# Reshaping a minibinder for a Sphingomonas winged helix DNA-binding protein

A leucine midway along a target helix marks the center of this site, with more hydrophobic side chains running in a stripe on either side and charged ones along the edges. The target is a winged helix DNA-binding protein from Sphingomonas, and the sequence may cover just one domain.

Target sequence: MRATERTLPGDQPAGARRPAPAGSEQELRVALRGLRRILDTIELDESAARSARGDPELLAFSRRMIAERARRYHFFDGHLFADPAWDIMLDLFVAGIERREVPVTNLCFTSNVPDTTVLRWIKTLGAEGLVVRHKDSVDKRRVLVQLAPPAAEAMRRYVEEQMAAAERMHAAIFRPGETSLNA

The binder has 66 residues and lays two helices against the stripe.

Starting design: NPPPKLSPEFIKEVEDTLEELMDRYEEIMEKYKGNPEYQEKLRKAFMSNLEDFLKLYKKKLEENEQ

The predicted pose of the binder on its target:
Amino acid sequence: MRATERTLPGDQPAGARRPAPAGSEQELRVALRGLRRILDTIELDESAARSARGDPELLAFSRRMIAERARRYHFFDGHLFADPAWDIMLDLFVAGIERREVPVTNLCFTSNVPDTTVLRWIKTLGAEGLVVRHKDSVDKRRVLVQLAPPAAEAMRRYVEEQMAAAERMHAAIFRPGETSLNA
Amino acid sequence: NPPPKLSPEFIKEVEDTLEELMDRYEEIMEKYKGNPEYQEKLRKAFMSNLEDFLKLYKKKLEENEQ
Repeated sequence: MRATERTLPGDQPAGARRPAPAGSEQELRVALRGLRRILDTIELDESAARSARGDPELLAFSRRMIAERARRYHFFDGHLFADPAWDIMLDLFVAGIERREVPVTNLCFTSNVPDTTVLRWIKTLGAEGLVVRHKDSVDKRRVLVQLAPPAAEAMRRYVEEQMAAAERMHAAIFRPGETSLNA
Repeated sequence: NPPPKLSPEFIKEVEDTLEELMDRYEEIMEKYKGNPEYQEKLRKAFMSNLEDFLKLYKKKLEENEQ
């Protein structure tokens, strides 16, 4: 019999919250800022991508890596070959490029493994110093997650290495003579 | 003691802000109509938070009317 893994203490969604103290305007302002931040993050990511010369290619390549991994489940049972830790890190890397905040619930929702498995891996990745968690400033019931800065840096180098390898393969097969869209 | 009342100026500020955010949301959804997976993630995140905000706001408005 397997021992039951602990869930994330204090970061789980709760069915009840403490009553708000005096300061209803402050409570509403905090909630509004959070709602605005969702949209601001997306708009900022678009501006940064337009300004940064390599980031659109990095984003597109990273999304392709995610899609290619997901295609395995068209051929095999995901239970046998699941690597949730890597999938979480790739998702967080993409979100980081997009300057998008990621609630833990979104990772669980988009995963093809049980919620408890996703939560256990987020805890493990946190213990290894690869991800950080913090409460959402708008909805304190929600926990946000992101790559720790050293892990984001390492992931960037890894993906850039994969992009360079793919570019070498393309050049070897087709020879230069085509206009590069992102050179 | 009862909670402080919401000022009419604050109520107008909230409603103007919500209108702005809804307009921006619709504009962003239009930009991403070629990426339905991203649209769905955005819709889920924004609309669930908006719904939570509206429930809180309506509750505070009802308290303000007493």

All structures here are computational predictions, and the outcomes are calculated from their interfaces, not measured. Each mutant is made from and compared with the baseline, the best design up to that point. Swaps always refer to the binder.

## E13S/L21I/N49V

What does E13S/L21I/N49V do to the starting design?

It is predicted to be neutral and is not kept. In the binder's first helix, S13 gives up the salt bridge to target R29, and I21 holds target L35 and R36 but loses L39. In the second helix, V49 adds target L35 to the existing I38 contact. The pose shifts, and the gains and losses may roughly cancel.

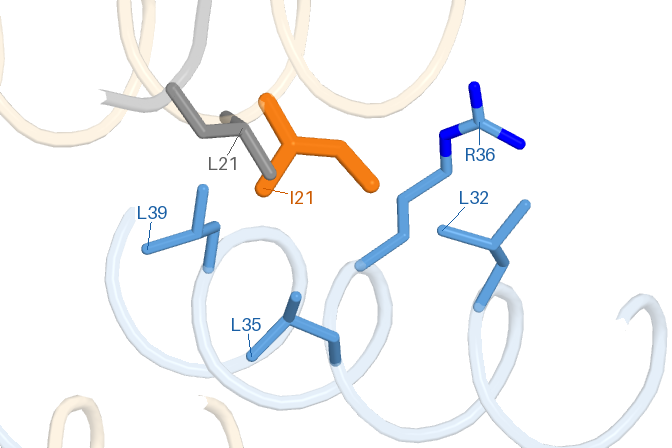
L21I beside target L32, L35, R36 and L39, with the old side chain gray, the new one orange and target residues blue. Only one of the repeated predictions is pictured each time, with dashes for its possible hydrogen bonds; the text counts only contacts that most of the models share.

## F10R/N35D/F53M

How does the binder respond to F10R/N35D/F53M?

The mutant is expected to be a weaker binder, so the baseline stands. Binder F10 and F53 normally flank target L28 from different helices, while loop residue N35 has no lasting partner. The mutant cannot be placed reliably, so lost aromatic packing is only a plausible explanation.

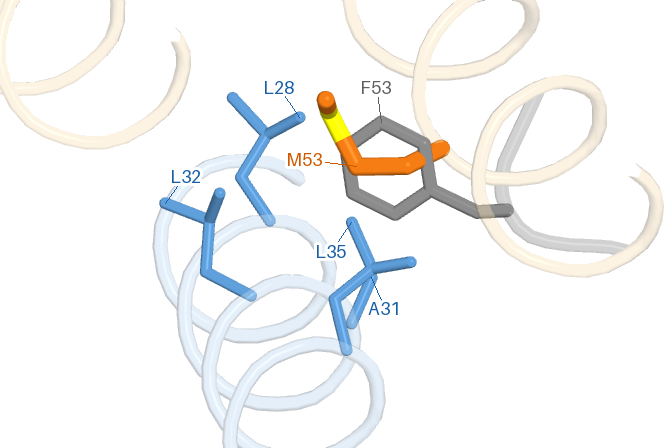
F53M with target L28, A31, L32 and L35.

## K41V

What happens with K41V, in the second helix?

This swap is predicted to be harmless, with no gain to carry forward. The lysine has no consistent contact, and the valine only grazes target V132 and Q146. The pose moves and binder Y38 meets target P149, apparently to little effect.

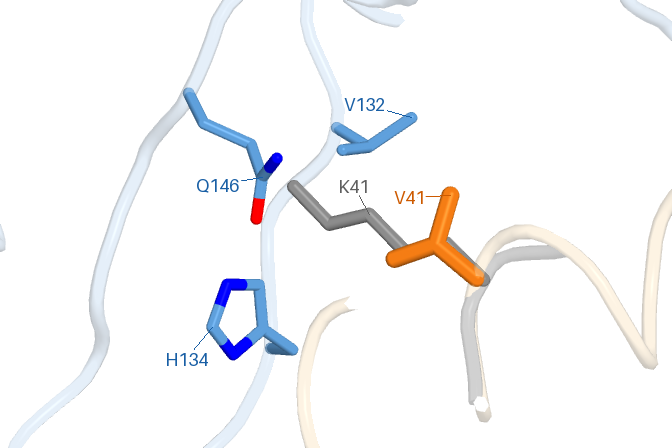
K41V near target V132, H134 and Q146, with the old binder overlaid on the new pose.

## R24L

How does R24L fare in the first helix?

It is predicted to be tolerated, and the baseline is unchanged. Leucine keeps the arginine's packing against target L39 but drops its salt bridges to target D40 and E43. It also removes a positive charge near target R36. That relief, along with a shift in pose, may offset the loss.

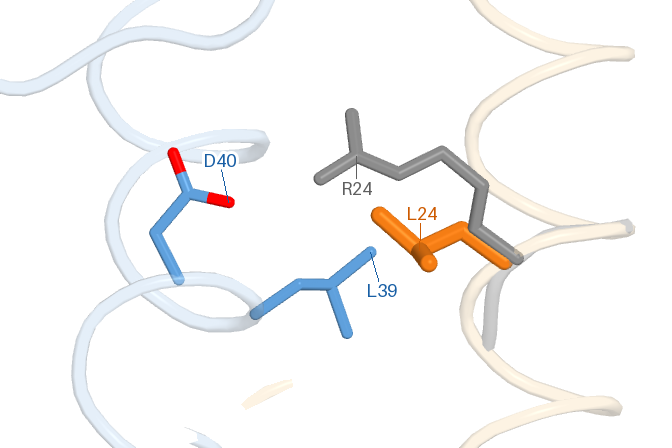
R24L with target L39 and D40, the old binder superimposed on the new pose.

## K5V/L42Y

What comes of pairing K5V in the opening loop with L42Y in the second helix?

The pair is computed to be favorable and becomes the baseline. Binder K5 only brushes target E25, whereas V5 rests against P21. Binder Y42 preserves the packing on target I42 and adds a hydrogen bond to D45, which a leucine side chain cannot make. As the pose shifts, binder Y38 reaches target A49 and binder F53 reaches target L35. Neither swap can be credited alone.

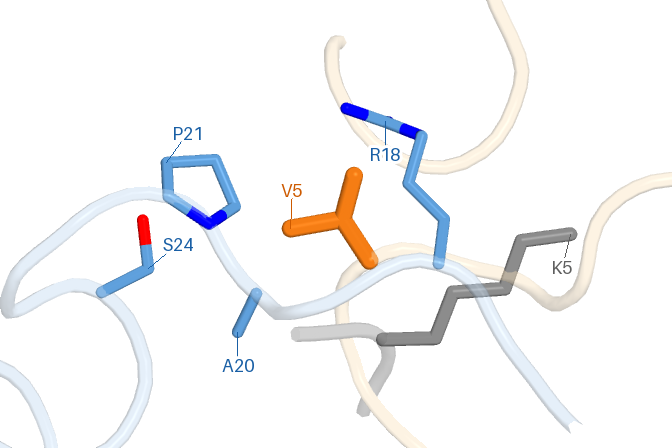
K5V with target R18, A20, P21 and S24.

## R24L/N49Q

Where does R24L/N49Q take this baseline?

The combination is predicted to be deleterious and is dropped. It replaces binder R24, which pairs with target D40 and E43, and binder N49, which lies against target I38. No dependable pose emerges, so the contacts cannot show which swap is responsible.

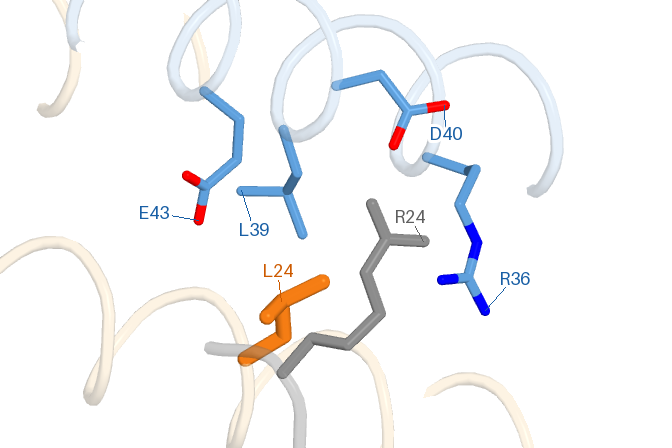
R24L among target R36, L39, D40 and E43.

## R24L on the K5V/L42Y baseline

And what about R24L by itself on this baseline?

Here it is predicted to be harmful, and arginine stays. Leucine again retains target L39 while surrendering the salt bridges to D40 and E43. Binder Y25 gains target L39, but binder F46 loses target I38. The pose does not shift as it did when this swap was neutral, so perhaps the lost charge pairing goes uncompensated.

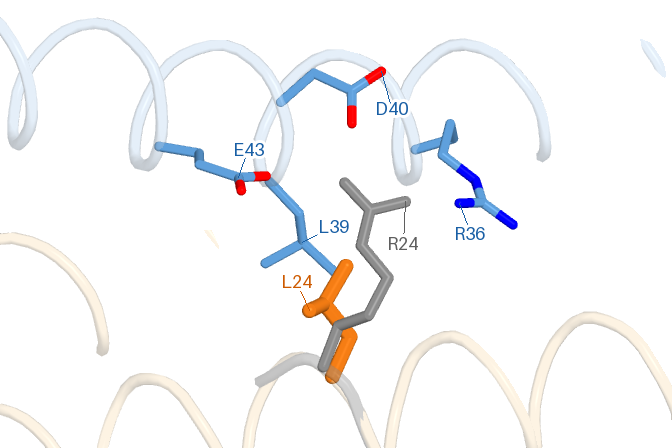
R24L alongside target R36, L39, D40 and E43.

## E13I/Y32G/F46I

What is the effect of E13I/Y32G/F46I?

It is computed to be unfavorable and is set aside. In the baseline, binder E13 pairs with target R29, binder Y32 touches target E46, and binder F46 covers target L35, I38 and L39. The mutant's placement is uncertain. Losing a charge and the aromatic rings could all matter, and glycine may also loosen the first helix.

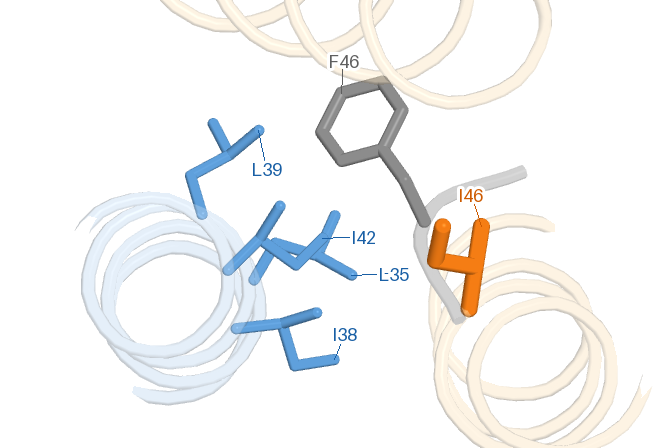
F46I with target L35, I38, L39 and I42.

## I28T/F46Y

How does I28T/F46Y, with a swap in each helix, compare?

A much weaker binder is expected, and the baseline holds. Binder I28 normally meets target I42, next to where binder F46 sits on the stripe. Both swaps bring a hydroxyl to hydrophobic surface, where burial without a hydrogen-bond partner is costly. This remains an inference, since the mutant has no trustworthy pose.

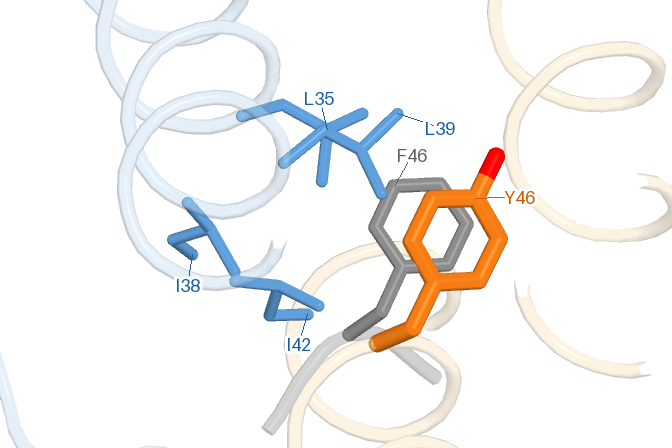
F46Y with target L35, I38, L39 and I42, the mutant overlaid on the earlier design's pose.

## N49Q

What does N49Q do alone?

The swap is predicted to be neutral and is not adopted. Glutamine lengthens the amide side chain by one carbon and leans on target I38 just as asparagine does. The pose shifts, and binder Y38 leaves target A49.

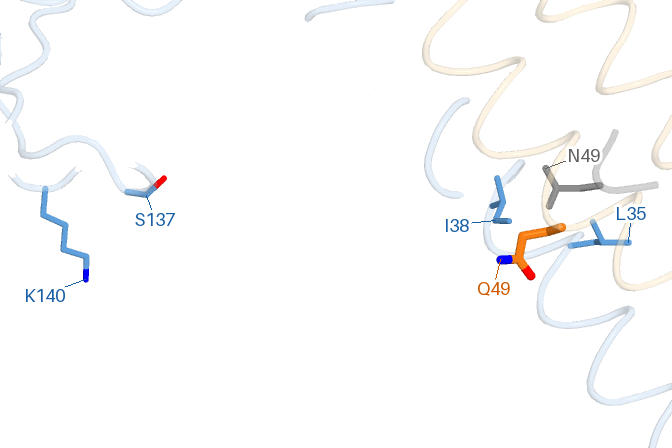
N49Q with target L35, I38, S137 and K140.

## V5K/K41V/N49Q

What follows when V5K restores the original lysine alongside K41V/N49Q?

Together they are predicted to be beneficial, giving a new baseline. Binder K5 lets go of target P21, and binder Q49 stays on target I38. Binder V41 trades the lysine's salt bridge with target D45 for packing on Q146 and P149, beyond the stripe.

In the shifted pose, binder R24 leaves target D40, E43 and the like-charged R36, and instead hydrogen bonds to target T41 and the L39 backbone. K41V and N49Q are each neutral in earlier mutants, so the gain may depend on the combination or on the surrounding sequence.

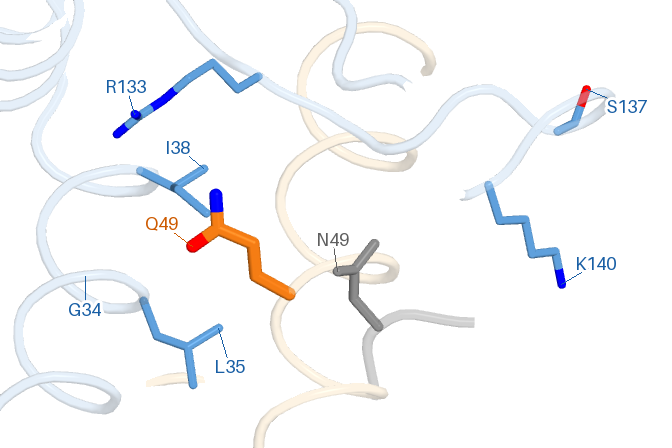
N49Q with target G34, L35, I38, R133, S137 and K140.

## I28V/M29Q

How do the neighboring first-helix swaps I28V/M29Q play out?

The mutant is expected to be a stronger binder, and both are kept. The smaller V28 still reaches target L39 and T41, while binder position 29 has no steady target partner before or after. Binder K31 takes over from R24 in hydrogen bonding to target T41, and binder E51 gains a salt bridge to target K140. Some packing is lost elsewhere, so any benefit from these adjustments seems indirect.

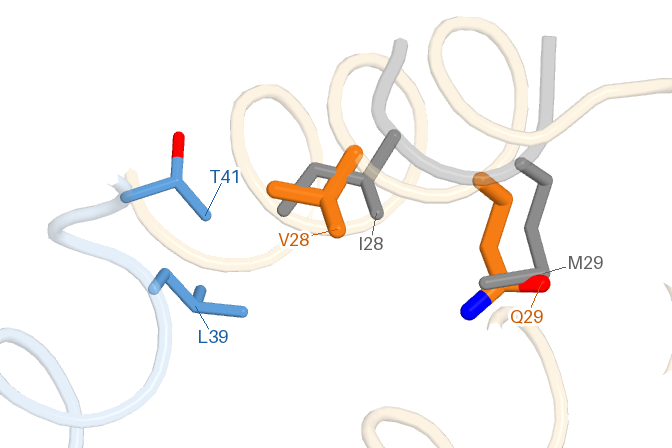
I28V/M29Q with target L39 and T41.

## K31F

What does K31F bring to the end of the first helix?

It is predicted to be severely damaging, so lysine remains. Phenylalanine cannot replace the hydrogen bond to target T41 and finds no stable contact of its own. Binder Y32 also loses target P149, and binder E51 loses target K140. This edge of the site appears to suit a polar side chain.

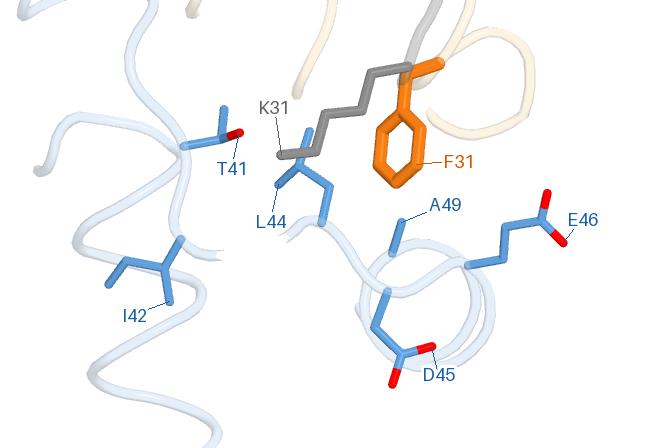
K31F with target T41, I42, L44, D45, E46 and A49.

## E13A/E37D/V41F

How does E13A/E37D/V41F turn out?

This mutant is computed to be strongly unfavorable and is discarded. Binder A13 cannot pair with target R29, and the shorter D37 only skims target R99, where glutamate forms a salt bridge. Binder F41 adds target V132 and A148 to the valine's contacts, but binder V28, Y32 and S48 each lose packing. Lost salt bridges, crowding by the ring, or both could be responsible.

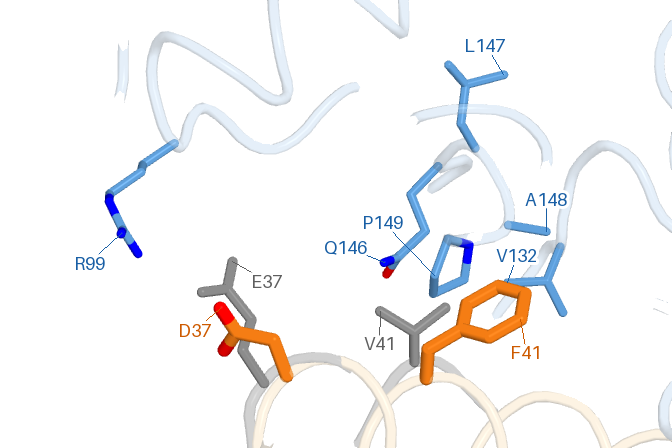
V41F and E37D with target R99, V132, Q146, L147, A148 and P149.

## L18I/K44Y

What results from L18I/K44Y?

The pair is predicted to be very harmful, leaving the baseline in place. Binder L18 sits against target L32, which I18 hardly reaches. Binder K44 pairs with target E101 and lies along H134, whereas Y44 holds neither. The pose shifts, and binder Y32 and Y38 leave target P149. Both the lost charge and the altered branching may contribute.

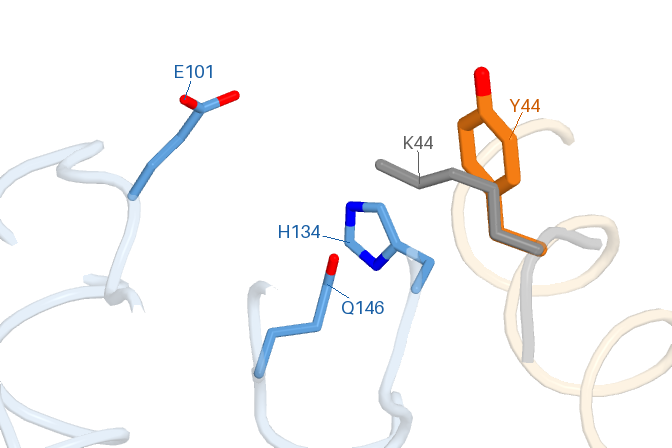
K44Y with target E101, H134 and Q146.

## R24L on the I28V/M29Q baseline

What does R24L do in the present setting?

This time it is predicted to be advantageous, and it joins the baseline. Here the arginine has no salt bridges, only packing on target L39 and a hydrogen bond to its backbone. Leucine gives up that bond and keeps the packing. With no charge pairing left to lose, a hydrophobic side chain probably suits this spot better than it does in the earlier neutral and harmful cases.

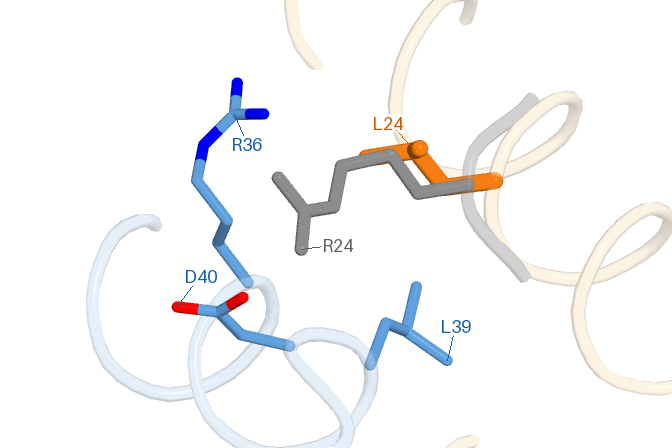
R24L with target R36, L39 and D40.

## S48H/F53Y

How does the second helix take S48H/F53Y?

The swaps are predicted to be highly deleterious and are not retained. Binder H48 touches target H134 and K135 but lacks serine's hydrogen bond to the K135 backbone. Binder Y53 gains a hydrogen bond to the target L28 backbone while losing L35. Binder Y32 and E51 also part from target P149 and K140, respectively. Extra bulk at 48 or a hydroxyl on the stripe may be the cause.

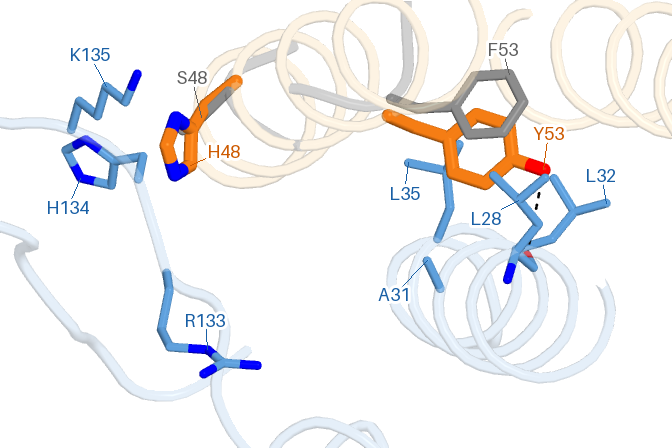
F53Y and S48H with target L28, A31, L32, L35, R133, H134 and K135.

## R24L/I28V/M29Q/K41V/L42Y/N49Q

The best design carries these six swaps. It is expected to be a far stronger binder than the starting design, and its interface is predicted with confidence.

Final sequence: NPPPKLSPEFIKEVEDTLEELMDLYEEVQEKYKGNPEYQEVYRKAFMSQLEDFLKLYKKKLEENEQ

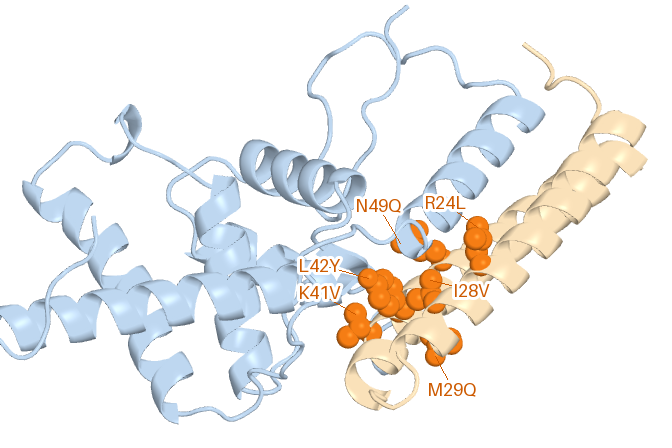
The whole final complex, with the target pale blue, the binder pale orange and side chains that differ from the start as orange spheres.

## What this target wants from a binder

The predictions favor hydrophobic cover for target L28, L32, L35, I38 and L39, supplied largely by binder F10, L21, Y25, V28, A45, F46, L50 and F53. Leucine is preferred at binder position 24 only once arginine there has lost its salt bridges. A second patch, around target P149, takes binder V41 and the rings of Y32, Y38 and Y42.

At the rim, the models favor complementary charges: binder E13, E20, K31, K44 and E51 pair with target R29, R36, E43, E101 and K140, respectively. Binder K31 also hydrogen bonds to target T41, and the small binder S48 to the backbone of target K135.

The clearest thing to avoid is phenylalanine in place of binder K31. The predictions also disfavor mutants that add hydroxyls over the stripe, replace binder F10, F46 or F53, or put rings at binder positions 41, 44 or 48, although those swaps appear only in combinations. Because one swap can be neutral, harmful or helpful on different baselines, each is best judged against the contacts of the current pose.